An antibody Fv against a Lactococcus DUF3173 protein

A glutamate stands out on this site, a negative charge near the end of a helix, just ahead of an isoleucine, a leucine and a loop. It belongs to the target, a DUF3173 domain-containing protein from Lactococcus. Every structure and binding effect described here is computed, not measured.

The target sequence is MAKLKNNGVIQYKDLVDLGYTIGTSRSLIRQAKQVMINKGFTFYDNKRLGTVPLEIVEEILGVTLYG

The starting Fv is VH: EVKLLESGGGLVKPGGSLKLSCTASGITSNYSAMSWVRQIPEKRLEWVASILPLGSAFYPDSVAGRFTISRDNVRNILYLQMSSLRSEDTALYYCARYDKYHYWGQGTLVTVSS VL: DIVMTQAAFSNPVTLGTSASISCRSTKSLLKKKGKEQLYWYLQKPGQSPQLLIYQVSNRASGVPNRFSSSGSGTDFTLRISRVEAEDVGVYYCAQNDNVRLTFGGGTKLEIK

Predicted structure:
């Protein structure tokens, strides 16, 4: 996976800059955290945590974001 | 290998309802967006619904309020509930899964006619 | 929503020569960050669409390098070098902005 901006993590502000609405961006972060929790990574069960793996967001959306 | 198979198409009168299904096999992840896209033969493709893995749904204005997309991630089935059908909804309906490879099914035909 | 426009037919081409297919959007697809979400699909007669190009210029897996694509903002071009008989079909551009997709009307590749 080629990463142009980050080395594997993303937050909602990055998604806004990628063209998503604020609401969709926050929802994507919340969904990505839930996916990580479902995979057994309980570190993501933390309301203060605002960053998630880029590849999980890309999987959820079905797109490659940075190329 | 991912395979998508649509079903549930048929002939329906205007104002009627129909529920389409799409069965996915060979998938390695339940965490990808899925969509319905329709096509009148030899005409343009038109996106009609997308759903994210945890249930967030998106629609164009042309079908908003009439169509509902849903998914069963345990059984790997995508649904499209269509209501208040119009002749303009007549089309071949494709199920699509957008990941790195963009998989499409073969389509199921919906005909809305008196 | 963003409207994607294509001519309905390409200029007819001789087998083995190059073809170009244009796509234009009503709104710039550029974002503050990341690459434009511009896609090309081929629909061969009697088949479902298949992905050729994602994010303007990236070839999908298994797509020969005689397919290339370029452009930015509102204007995009798919180029096919050494057109083969199997390339016959309708070529669609599409964009994905904020999980909302729109497709161009399709361009039918014609061979002399």
């Amino acid at each position: 996976m080629a990463k142009l901006k980050n080395n594997g993590v993303i937050q909602y502000k990055d998604l806004v800059d990628l063209g998503y609405t604020i609401g969709t961006s926050r929802s994507l972060i919340r969904q990505a955290k839930q996916v990580m929790i479902n995979k057994g990574f309980t570190f993501y069960d933390n309301k203060r945590l605002g960053t998630v793996p880029l590849e999980i967001v890309e999987e959820i959306l079905g797109v490659t974001l940075y190329g | 290998e991912v395979k998508l198979l649509e079903s549930g198409g048929g002939l329906v009168k205007p104002g009627g309802s129909l529920k389409l299904s799409c069965t996915a096999s060979g998938i390695t992840s339940n965490y990808s967006a899925m969509s319905w896209v329709r096509q009148i033969p030899e005409k343009r493709l038109e996106w009609v619904a997308s759903i994210l893995p945890l249930g967030s749904a998106f629609y164009p204005d042309s079908v908003a309020g009439r169509f509902t997309i849903s998914r069963d991630n345990v059984r790997n089935i995508l649904y499209l509930q269509m209501s208040s059908l119009r002749s303009e909804d007549t089309a071949l309906y494709y199920c699509a899964r957008y990941d790195k490879y963009h998989y499409w099914g073969q389509g199921t035909l919906v005909t809305v006619s008196s | 929503d963003i409207v994607m426009t294509q001519a309905a037919f390409s200029n007819p081409v001789t087998l083995g020569t190059s073809a170009s297919i244009s796509c234009r959007s009503t709104k710039s697809l550029l974002k503050k960050k990341g690459k434009e979400q511009l896609y090309w699909y081929l629909q061969k007669p009697g088949q479902s669409p298949q992905l050729l190009i994602y994010q303007v210029s990236n070839r999908a897996s298994g797509v020969p390098n005689r397919f290339s694509s370029s452009g930015s903002g509102t204007d995009f071009t798919l180029r096919i070098s050494r057109v083969e008989a199997e390339d016959v079909g309708v070529y669609y551009c599409a964009q994905n902005d904020n999980v909302r997709l729109t497709f161009g009307g399709g361009t039918k590749l014609e061979i002399k």

Numbering runs sequentially along each chain. Residues marked heavy or light are the antibody's, and the rest are the target's. Initially, heavy CDR1 meets that glutamate, Glu59, and its neighbour Ile60, while heavy CDR2 lies against Gln31 and Gln34. The light chain reaches Asp17 through Thr21 and the loop around Thr64.

The first mutant changes heavy phenylalanine 58 to histidine and heavy tyrosine 98 to phenylalanine, which, from what the model says, likely diminishes binding greatly. Heavy Phe58 originally grazes Thr24, and heavy Tyr98 rests on Gly62. Both replacements keep a ring, yet the complex cannot be placed reliably, leaving no new contacts to explain the loss.

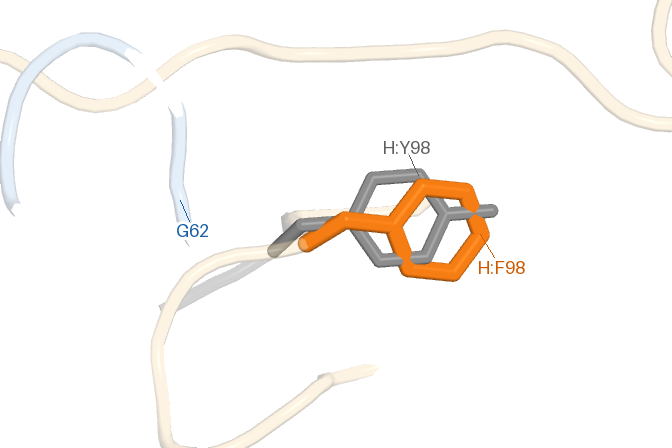
Heavy tyrosine 98 to phenylalanine near Gly62, overlaid on the earlier pose, with the old side chain gray, the new one orange and target residues blue. Only one of the repeated predictions is pictured each time, with dashes for its possible hydrogen bonds; the text counts only contacts that most of the models share.

Changing heavy alanine 33 to leucine, heavy tyrosine 98 to aspartate and light tyrosine 54 to valine is predicted to weaken binding severely. Heavy Ala33 normally hydrogen-bonds backbone to backbone with Ile60 and touches Leu61, while light Tyr54 brushes Thr64. Putting a charge near Gly62 could be costly, but without a dependable pose that is a guess.

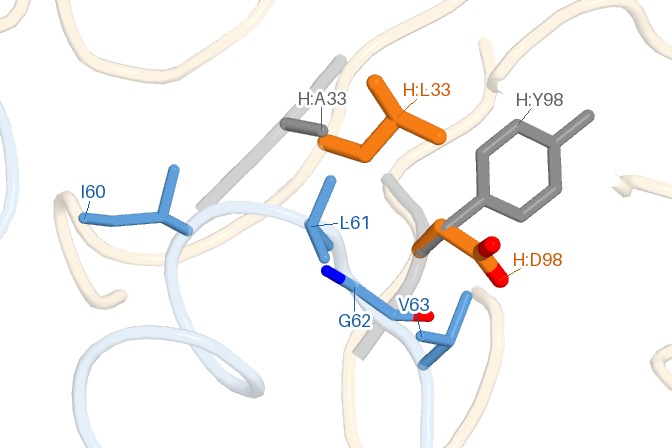
Heavy alanine 33 to leucine and tyrosine 98 to aspartate, overlaid on the earlier pose beside Ile60, Leu61, Gly62 and Val63.

Heavy serine 29 to aspartate with light tyrosine 39 to threonine badly compromises predicted affinity. The serine hydrogen-bonds to Glu59, which an aspartate would probably repel, whereas the tyrosine only skims Val63. Again no trustworthy complex emerges.

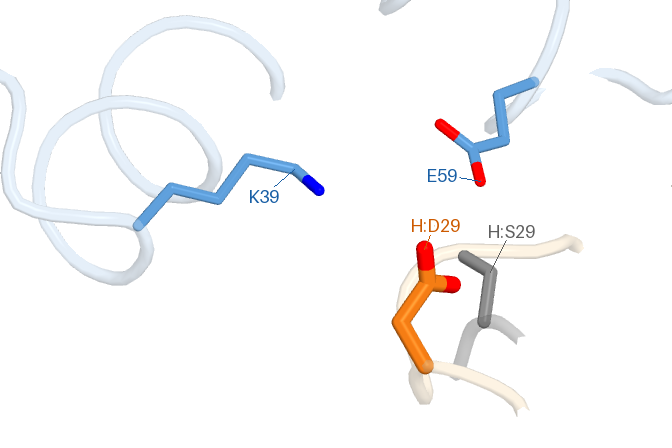
Heavy serine 29 to aspartate, with Lys39 and Glu59.

According to the model, heavy serine 29 to asparagine plus heavy serine 32 to phenylalanine likely reduces binding sharply. Both serines lose their hydrogen bonds to Glu59, one to its side chain and one to its backbone, and the replacements hardly reach it. Light CDR1 also loosens around Asp14, Asp17 and Leu18, suggesting that the whole Fv shifts.

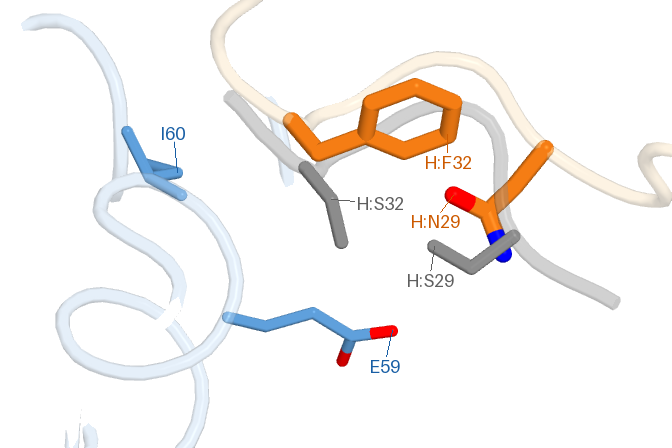
Heavy serine 29 to asparagine and serine 32 to phenylalanine, beside Glu59 and Ile60.

Light lysine 31 to arginine and light lysine 35 to threonine together weaken modelled binding greatly. The arginine hydrogen-bonds to the Leu18 backbone and trades Gly19 for Tyr20, while light position 35 stays peripheral. However, light Lys32 loses its backbone bond to Asp17, and light Lys33 its salt bridge to Asp14, which may outweigh the gain.

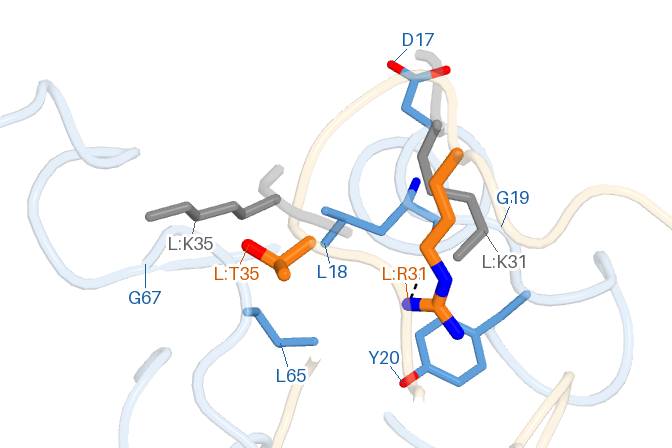
Light lysine 31 to arginine and lysine 35 to threonine, with Asp17 through Tyr20, Leu65 and Gly67.

Heavy tyrosine 31 to arginine with heavy aspartate 99 to asparagine compromises predicted affinity. The tyrosine lies across Val35, Lys39 and Glu59. Arginine gives up Val35 and a backbone bond to Ile60, and brings positive charge close to Lys39. That mismatch, with some loosening of light CDR1, seems to outweigh the asparagine's new hydrogen bond to the Leu61 backbone.

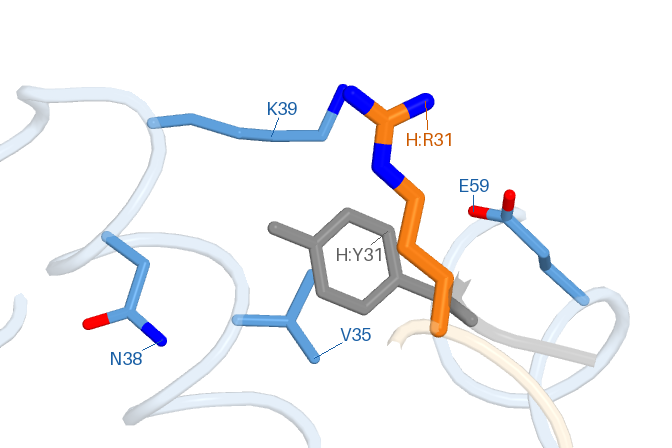
Heavy tyrosine 31 to arginine, among Val35, Asn38, Lys39 and Glu59.

From what the model says, heavy serine 56 to threonine with heavy aspartate 99 to serine likely enhances binding. Threonine keeps the hydrogen bond to Gln31 and adds one to Ser27, perhaps because its branch steadies the hydroxyl. Heavy Ser99 makes little contact but removes a negative charge near Glu59. Although heavy Tyr31 loses its backbone bond to Ile60, this becomes the best design so far, and both changes carry forward.

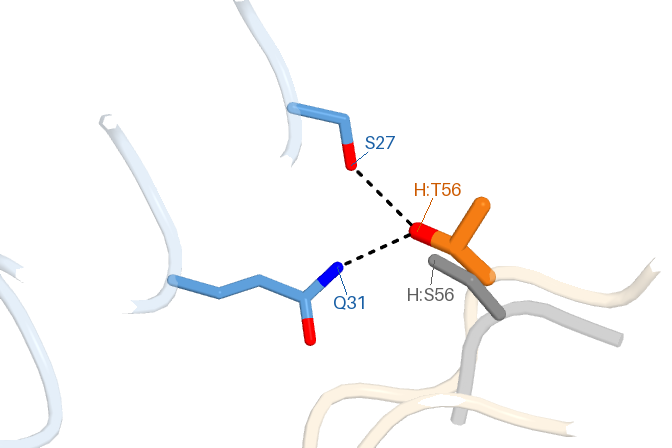
Heavy serine 56 to threonine, with Ser27 and Gln31.

On that background, heavy tyrosine 98 to methionine, heavy serine 99 to threonine and light lysine 35 to aspartate leave predicted binding essentially unchanged. Methionine gives up the packing on Gly62, and all three new side chains merely brush the target. The tyrosine ring therefore looks dispensable, but these changes are not kept.

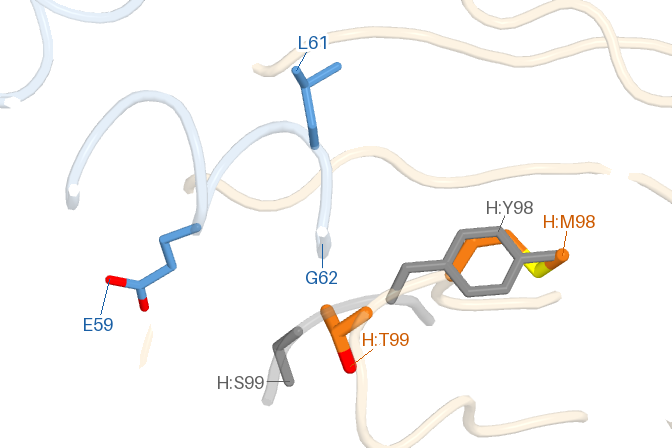
Heavy tyrosine 98 to methionine and serine 99 to threonine, near Glu59, Leu61 and Gly62.

Heavy leucine 52 to valine with light tyrosine 39 to serine cuts computed affinity drastically. The leucine now rests against Gln31, and valine may be too short to do so. The tyrosine's contact with Val63 is marginal, but with no reliable pose, neither change can be singled out.

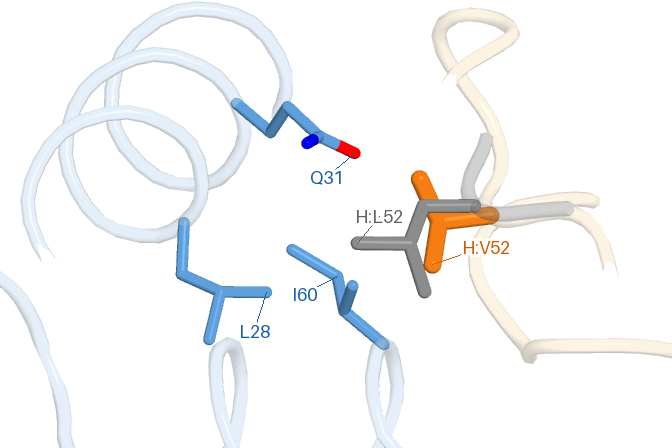
Heavy leucine 52 to valine, with Leu28, Gln31 and Ile60.

In the model, heavy leucine 54 to phenylalanine with heavy tyrosine 98 to alanine likely improves binding. Phenylalanine preserves the contacts with Gln31 and Gln34 and extends onto hydrophobic Val35. Heavy Ala98 and heavy Lys100 both form backbone hydrogen bonds with Gly62, as though removing the ring lets the loop approach. Some packing on Leu18, Gly19 and Leu61 is lost, but both changes enter the best design so far.

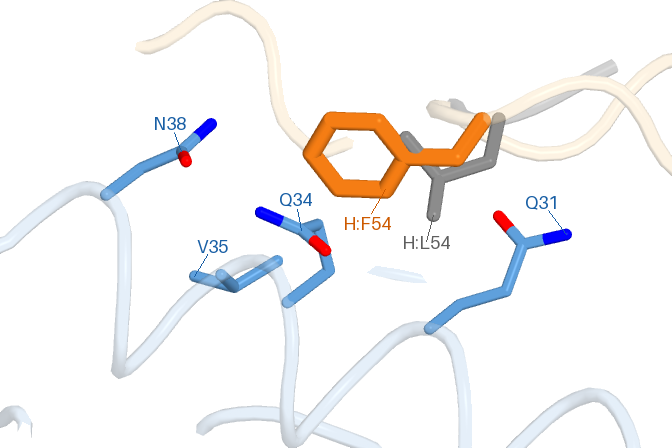
Heavy leucine 54 to phenylalanine, beside Gln31, Gln34, Val35 and Asn38.

Heavy tyrosine 31 to histidine, heavy glycine 55 to arginine and light aspartate 97 to glutamate are predicted to weaken binding. Histidine still covers Val35 and Lys39 and adds Glu59. The arginine finds no lasting partner where glycine skimmed Gln31, and the glutamate only grazes Leu18. Light Gln37 slips off Val63, but the contacts offer no clear explanation.

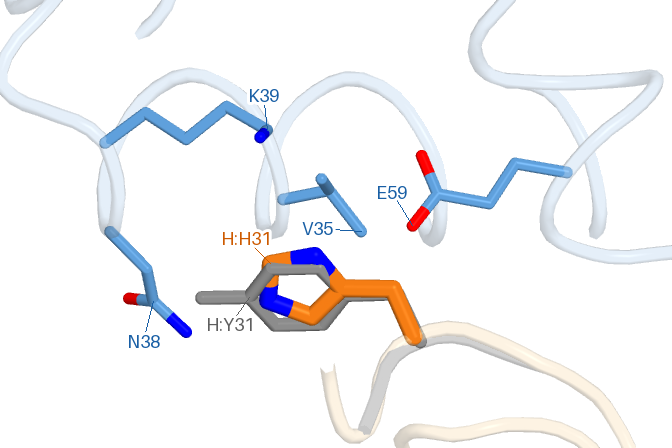
Heavy tyrosine 31 to histidine, with Val35, Asn38, Lys39 and Glu59.

Combining heavy phenylalanine 54 to leucine, heavy alanine 98 to histidine and light lysine 33 to glycine lowers expected affinity. Leucine no longer reaches Val35, the heavy CDR3 backbone bonds to Gly62 disappear, and the glycine loses the lysine's backbone bond to Asp17. Any of these could contribute, and the earlier residues stay.

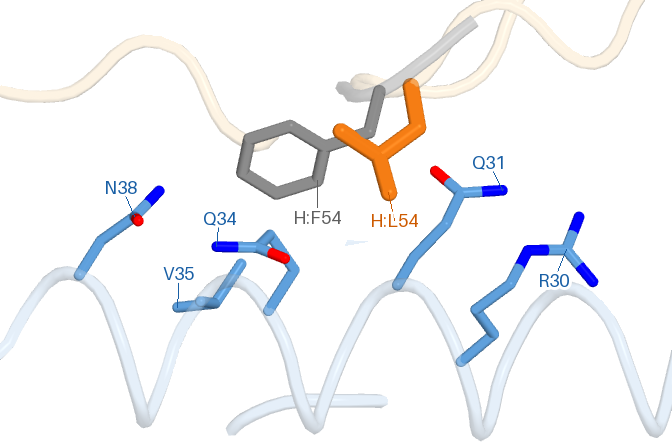
Heavy phenylalanine 54 to leucine, with Arg30, Gln31, Gln34, Val35 and Asn38.

By the model's account, heavy serine 32 to histidine, light lysine 35 to proline and light tyrosine 39 to glutamine likely enhance binding. Histidine keeps the hydrogen bond to the Glu59 backbone and also packs against that residue, combining polarity with bulk. Proline loses a backbone bond to Leu65 but stays against Tyr66 and Gly67, possibly stiffening light CDR1, which gains packing on Asp17 and Leu18. The glutamine has no persistent contact. All three join the best design so far.

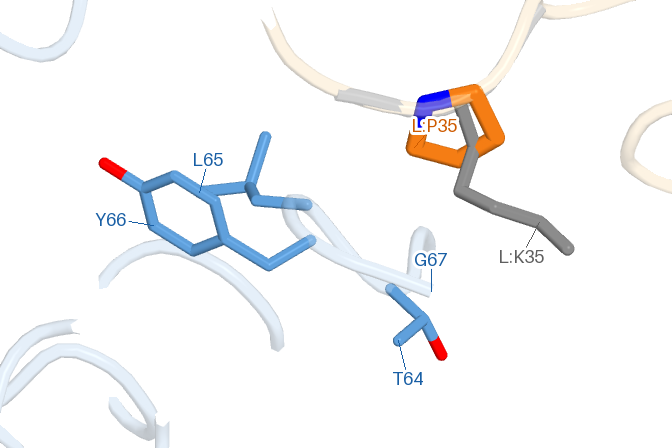
Light lysine 35 to proline, alongside Thr64, Leu65, Tyr66 and Gly67.

Heavy asparagine 30 to serine, heavy alanine 33 to leucine and heavy tyrosine 101 to phenylalanine leave modelled binding about the same, and are not adopted. Heavy positions 30 and 101 stay clear of the target. Heavy Leu33 retains the Ile60 hydrogen bond, which needs only backbone, so this leucine may not have caused the earlier collapse, although the background differs.

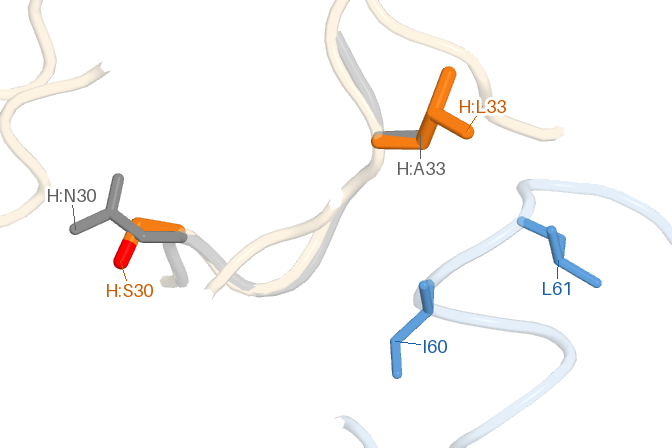
Heavy alanine 33 to leucine and asparagine 30 to serine, with Ile60 and Leu61.

Heavy tyrosine 31 to methionine with heavy phenylalanine 58 to asparagine compromises predicted affinity. Methionine touches Val35 and Glu59 but loses Lys39 and the Ile60 backbone bond, which the tyrosine has by now regained. Asparagine abandons the ring's packing on Thr24, and heavy Ser29 lets go of Glu59. Both aromatic residues plausibly help seat the heavy chain, and they stay.

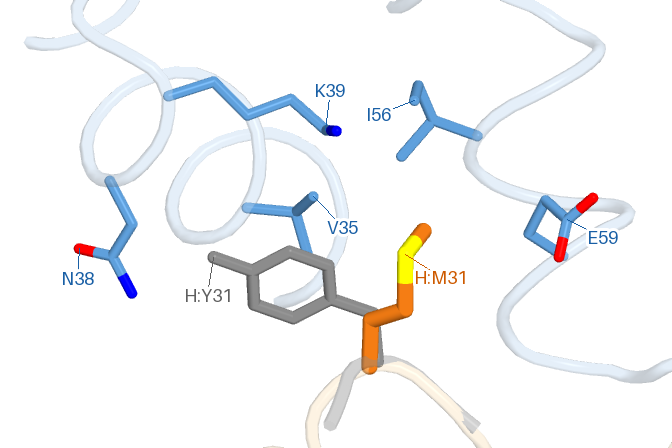
Heavy tyrosine 31 to methionine, among Val35, Asn38, Lys39, Ile56 and Glu59.

The best design overall carries heavy His32, Phe54, Thr56, Ala98 and Ser99 with light Pro35 and Gln39. It is predicted to bind far better than the start, with a confidently modelled interface.

Its sequence is VH: EVKLLESGGGLVKPGGSLKLSCTASGITSNYHAMSWVRQIPEKRLEWVASILPFGTAFYPDSVAGRFTISRDNVRNILYLQMSSLRSEDTALYYCARASKYHYWGQGTLVTVSS VL: DIVMTQAAFSNPVTLGTSASISCRSTKSLLKKKGPEQLQWYLQKPGQSPQLLIYQVSNRASGVPNRFSSSGSGTDFTLRISRVEAEDVGVYYCAQNDNVRLTFGGGTKLEIK

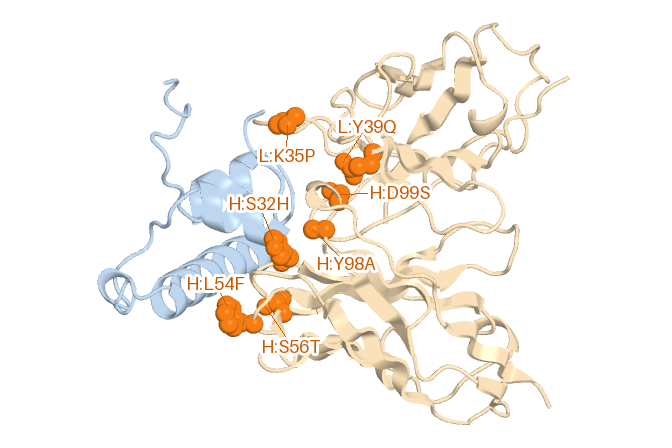
The final complex, with the target pale blue, the binder pale orange and side chains that differ from the start as orange spheres.

Since the changes come in groups, individual preferences remain inferences. At Glu59, the predictions favor hydrogen-bonding partners, heavy Ser29 and heavy His32, with backbone pairing to Ile60 next door. Along the helix from Thr24 to Lys39, they favor aromatic rings at heavy 31, 54 and 58, leucine at heavy 52 and threonine at heavy 56. A small heavy residue 98 and an uncharged heavy residue 99 appear to suit the approach to Gly62. On the light side, they favor Lys32 and Lys33 at Asp17, Asn98 hydrogen-bonding to Thr21 and Thr24, and Pro35 against Tyr66 and Gly67. They argue against negative charge facing Glu59, positive charge beside Lys39, and smaller replacements for the side chains that cover the helix.